# Tuning an antibody Fv against a lipocalin-like protein

The starting design is an antibody Fv that sits with CDR-H2 against the target's strands, while CDR-H3 and the light chain meet its loops. The target is a lipocalin-like domain-containing protein from Hymenobacteraceae.

Target sequence: MKNLSLLCLFAVALMAAKCGSGPNFPKEVYGKTWLYSYEEDSADVRTYRPNTFDFPASRGRTGFMIKEDGTFINYAIAPTDGLEEQPGKWTAQSKNVITVELEGAPGKLHTIEVLSGTPTVLKIKRKSSEDQ

Starting design: VH: EVKLLESGGGLVQPGGSLKLSCAASGFIFGIYYMNWVRQAPGKGLEWIGEILDDDFTINYTPSLKDKFIISRDNAKNTLYLQMIKVRSEDTALYYCVREGHGPQPGLSWGQGTLVTVSA VL: QAVVTQESALTTSPGETVTLTCRSSTGAVTTSNYANWVQEKPDHLFTGLIGGTSNRAPGVPARFSGSLIGDKAALTITGAQTEDEAIYFCALWYGKYAVFGGGTKLTVL

Binder residues carry VH or VL and are numbered sequentially along each chain; residues without a prefix belong to the target. VH F56 lies against N74, L102, H110 and R126, and VH D53 hydrogen-bonds to R46 and T62. The loop residue R59 forms salt bridges with VH E50 and VH E99 and touches VL Y34 and VL W93. All structures and outcomes here are computed, not measured.

## 1. VL K96P

What happens when a CDR-L3 lysine becomes proline?

Prediction: The design ranks far lower than the start. VL K96 rests against P79 and forms a salt bridge with E84, whereas proline keeps no steady contact. Losing the charge pair is a likely cause, and proline may also constrain the loop unfavorably. Lysine stays.

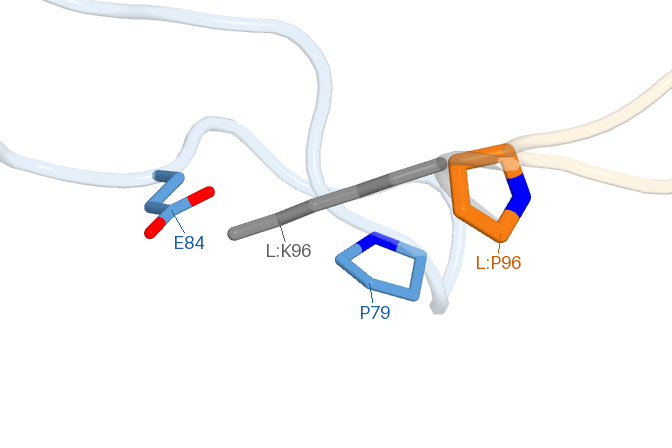
VL K96P beside P79 and E84, with the old side chain gray, the new one orange and target residues blue. The close-ups each come from a single predicted structure, whose polar contacts are dashed; the text goes by what most predictions agree on, which may be fewer bonds.

## 2. VH Y33F

Does this CDR-H1 tyrosine need its hydroxyl?

Prediction: Phenylalanine outperforms it in silico, giving a new best design so far. Tyrosine hydrogen-bonds to the G60 backbone, while phenylalanine settles against R59, T62 and I77. Removing the hydroxyl may free the ring to find a better nonpolar fit.

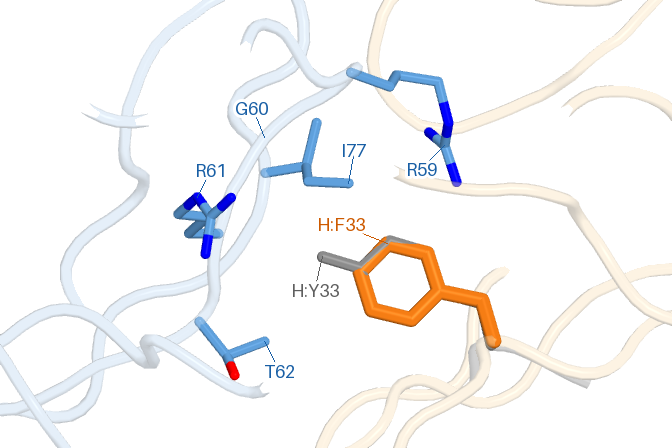
VH Y33F with target residues R59, G60, T62 and I77.

## 3. VH F56W

Is there room for a larger aromatic side chain in CDR-H2?

Prediction: Predicted affinity is higher, and the mutation is carried forward. In the preceding design, phenylalanine touches L102 and H110. Tryptophan keeps these neighbors, reaches F72, N74, V100 and K108, and hydrogen-bonds to H110 and the K108 backbone. Its broad ring and polar NH appear to suit a patch that mixes hydrophobic and polar groups.

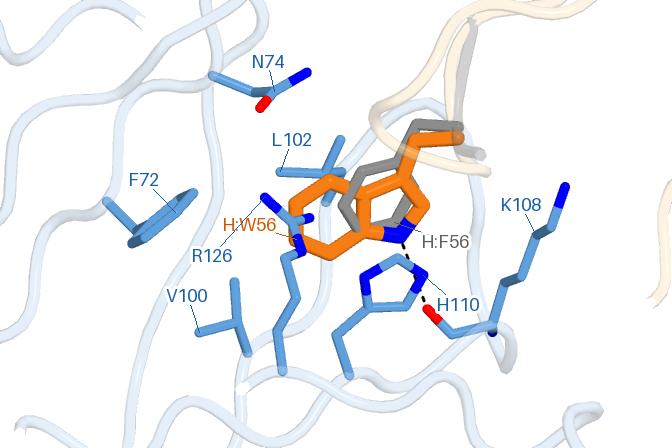
VH F56W among F72, N74, V100, L102, K108 and H110.

## 4. VH D55M

How does methionine fare in place of the adjacent aspartate?

Prediction: It ranks about level with the best design so far and is not kept. The mutation removes a negative charge near the acidic D131 and adds contact with H110 and R126. However, VH G30 loses its backbone hydrogen bond to R46, and VH W56 no longer nestles against K108. The gains and losses may cancel.

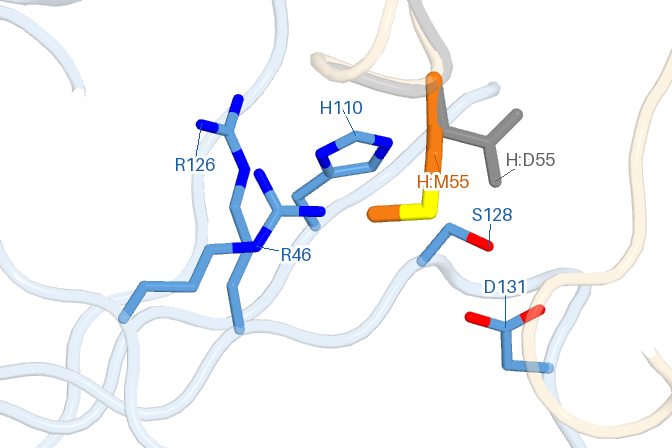
VH D55M shown with R46, H110, R126 and D131.

## 5. VH D53T

Can threonine stand in for another CDR-H2 aspartate?

Prediction: The mutation is predicted to be severely damaging, so aspartate remains. VH D53 touches Y36, hydrogen-bonds to T62 and makes a backbone hydrogen bond with R46. Threonine offers only a hydrogen bond to R46. VH F33 and VH L52 also lose contact with T62, and VH F33 with I77. Although VH D54 and VH D55 gain contacts, the pattern suggests that this aspartate helps seat its neighbors.

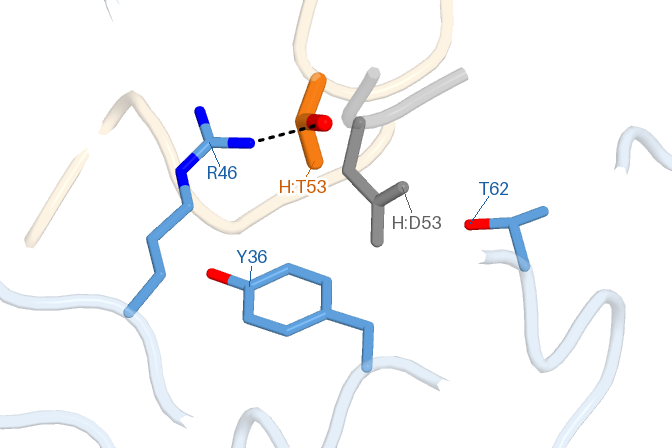
VH D53T beside Y36, R46 and T62.

## 6. VH T57Y

What if a CDR-H2 threonine grows into tyrosine?

Prediction: This design underperforms by a wide margin in silico and is set aside. Both side chains touch A76, but tyrosine lacks the hydrogen bond to Q86. Nearby, VH D53 loses its Y36 contact and backbone bond to R46. The bulky ring probably displaces the loop, and new salt bridges to R46 and R126 do not appear to compensate.

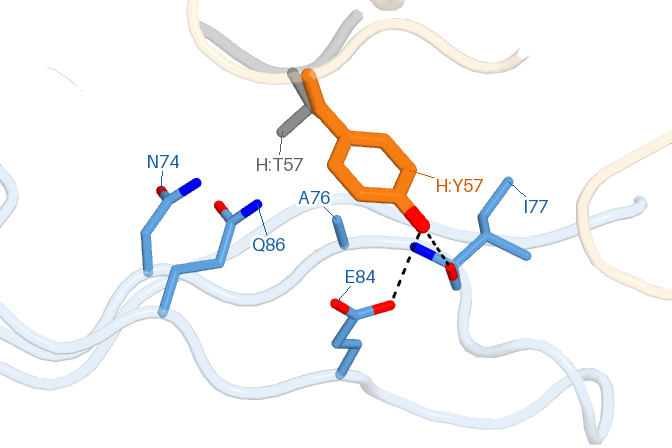
VH T57Y with N74, A76, I77, E84 and Q86.

## 7. VL W93L

Does it matter if this CDR-L3 tryptophan shrinks to leucine?

Prediction: The mutation is predicted to be tolerated, with no real gain, and is not adopted. Leucine lies against R59 just as tryptophan does, although VL G95 loses its backbone hydrogen bond to that arginine. An aromatic ring seems optional here.

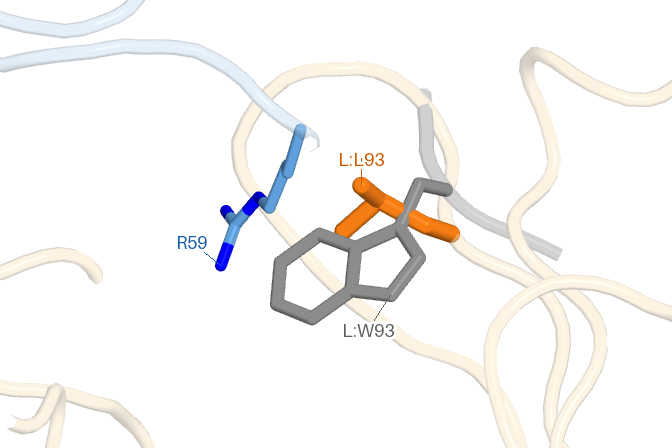
VL W93L next to R59.

## 8. VL W93D

What about a negative charge at the same position?

Prediction: Predicted affinity is essentially unchanged, and tryptophan stays. Aspartate preserves the contact with R59 and adds a salt bridge to it. Since R59 already pairs with VH E50 and VH E99, another acid may barely repay the cost of shedding its surrounding water.

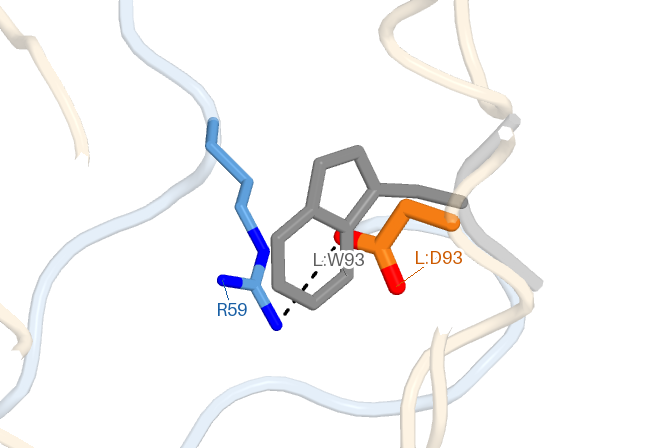
VL W93D next to R59.

## 9. VL G95E

How does the design respond when a CDR-L3 glycine becomes glutamate?

Prediction: It ranks about the same, so glycine is retained. Either residue makes a backbone hydrogen bond with R59. The acidic side chain finds no additional partner, which may explain the lack of effect.

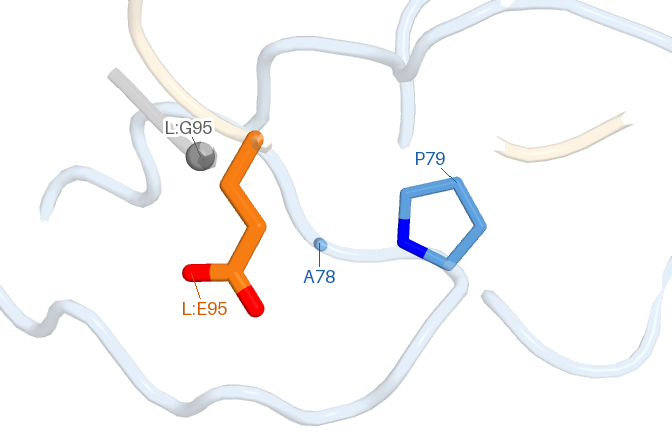
VL G95E near A78 and P79.

## 10. VH H101M

What comes of exchanging a CDR-H3 histidine for methionine?

Prediction: The design performs comparably in silico and is not carried forward. Both residues lean on Y38, suggesting that a flexible nonpolar chain can cover this ring about as well as histidine. Elsewhere, VH D53 gains contact with T62 but loses its backbone bond to R46.

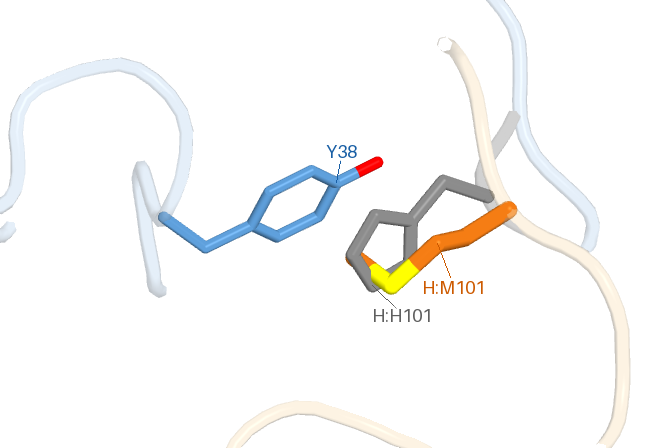
VH H101M beside Y38.

## 11. VH D54S

Would a smaller, neutral residue suit this CDR-H2 position?

Prediction: Predicted affinity is lower, and aspartate is kept. VH D54 touches T62, hydrogen-bonds to N74 and has a backbone hydrogen bond with R126. Serine only grazes H110 and R126, while VH D53 loses its Y36 contact and backbone bond to R46. Despite new contacts elsewhere, serine may be too short to maintain this polar network.

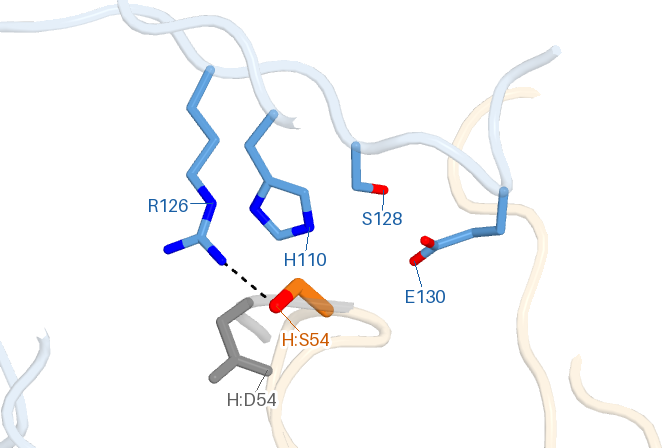
VH D54S with H110, R126, S128 and E130, with the old binder overlaid on the new pose.

## 12. VL G95F

Does an aromatic ring in place of the CDR-L3 glycine make a difference?

Prediction: The mutation is predicted to be neutral and is left out. The backbone bond to R59 persists, and phenylalanine reaches P79. Meanwhile VL K96 loses its own contact with P79, so the ring may simply take over an existing job.

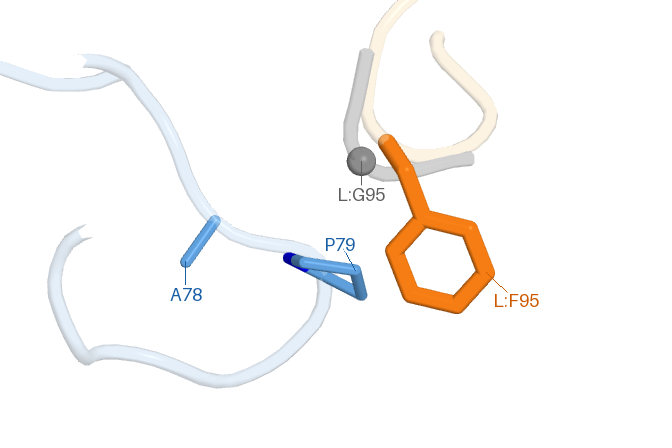
VL G95F near A78 and P79.

## 13. VH W56Q

Can glutamine do the work of the CDR-H2 tryptophan?

Prediction: The design ranks much lower than the best design so far, which keeps tryptophan. Glutamine still hydrogen-bonds to H110 but gives up the bond to the K108 backbone and all the packing, including that against F72, V100 and L102. Covering this hydrophobic surface is probably much of tryptophan's value.

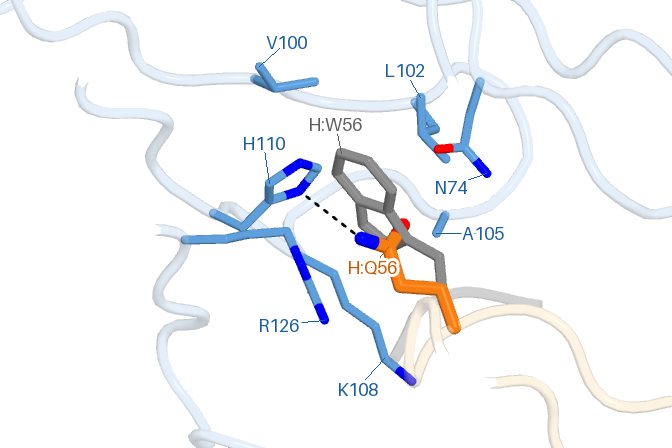
VH W56Q among N74, V100, L102, K108 and H110.

## 14. VH F33W

What follows from enlarging the CDR-H1 phenylalanine?

Prediction: Tryptophan roughly ties with it in silico, so phenylalanine remains. The larger ring keeps I77 but trades T62 for R59 and G60, while VH D53 gains contact with T62. The site seems to accept either aromatic residue that lacks tyrosine's hydroxyl.

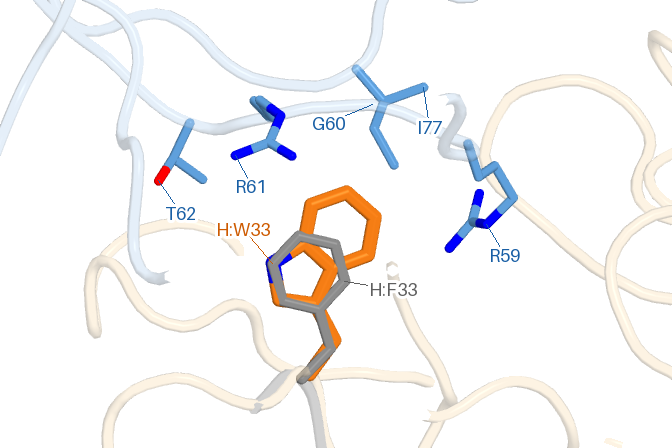
VH F33W with R59, G60, T62 and I77.

## 15. VH I31S

How does a small polar residue compare with this CDR-H1 isoleucine?

Prediction: Serine is predicted to be advantageous and joins the best design so far. Just before the mutation, isoleucine touches Y38; serine sits against Y36 instead, and VH D53 gains packing against T62. Less bulk may let the loops settle more closely, though these contacts do not fully explain the gain.

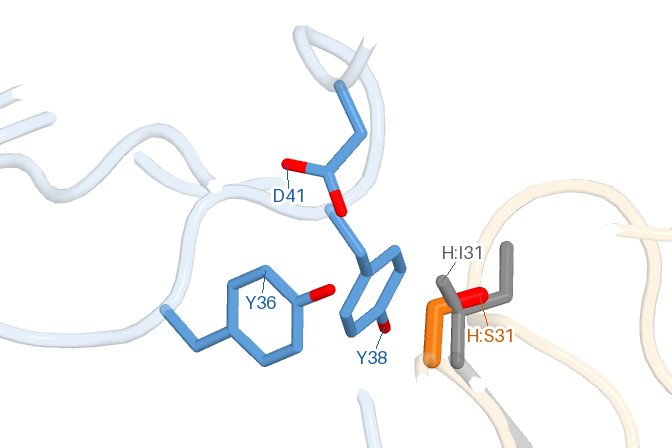
VH I31S beside Y36, Y38 and D41.

## 16. VH D55W

What does a second tryptophan in CDR-H2 bring?

Prediction: The ranking hardly moves, and aspartate stays. In this design, VH D55 has a salt bridge and a backbone hydrogen bond with K108, though it lies near D131. Tryptophan exchanges these for contact with R46, H110, R126 and K127, while VH D53 loses its packing against T62. As with methionine, added surface seems to be offset by losses.

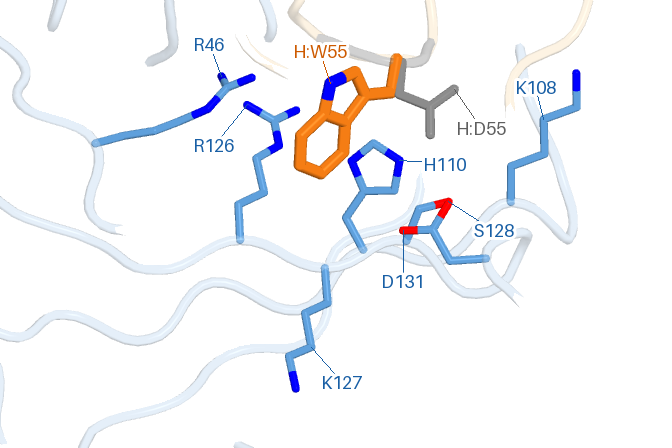
VH D55W with R46, K108, H110, R126, K127 and D131.

## What the target wants

The best design overall combines VH I31S/Y33F/F56W. It ranks far higher than the start, and its interface is predicted with confidence.

Final design: VH: EVKLLESGGGLVQPGGSLKLSCAASGFIFGSYFMNWVRQAPGKGLEWIGEILDDDWTINYTPSLKDKFIISRDNAKNTLYLQMIKVRSEDTALYYCVREGHGPQPGLSWGQGTLVTVSA VL: QAVVTQESALTTSPGETVTLTCRSSTGAVTTSNYANWVQEKPDHLFTGLIGGTSNRAPGVPARFSGSLIGDKAALTITGAQTEDEAIYFCALWYGKYAVFGGGTKLTVL

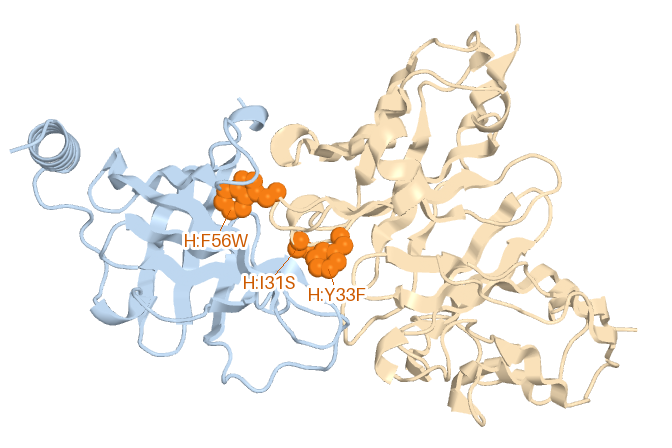
The final complex, with the target pale blue, the binder pale orange and the VH I31S/Y33F/F56W side chains as orange spheres.

The predictions favor an interface built around CDR-H2. VH W56 supplies a large aromatic surface for F72, V100 and L102, while VH D53, VH D54 and VH T57 provide compact hydrogen-bonding groups for T62, N74 and Q86. In CDR-H1, they favor phenylalanine or tryptophan over tyrosine at VH 33, and serine over isoleucine at VH 31. On the target's loops, VL K96 offers a positive charge to E84, and VH E50 and VH E99 pair with R59, although those acids are untested by mutation.

VH 55, VH 101, VL 93 and VL 95 tolerate the substitutions tried without benefiting from them, so an extra contact does not guarantee higher predicted affinity. The predictions argue against replacing the ring at VH 56 with a polar chain, swapping VH D53 or VH D54 for a small neutral residue, placing a bulky ring at VH 57, or putting proline at VL 96.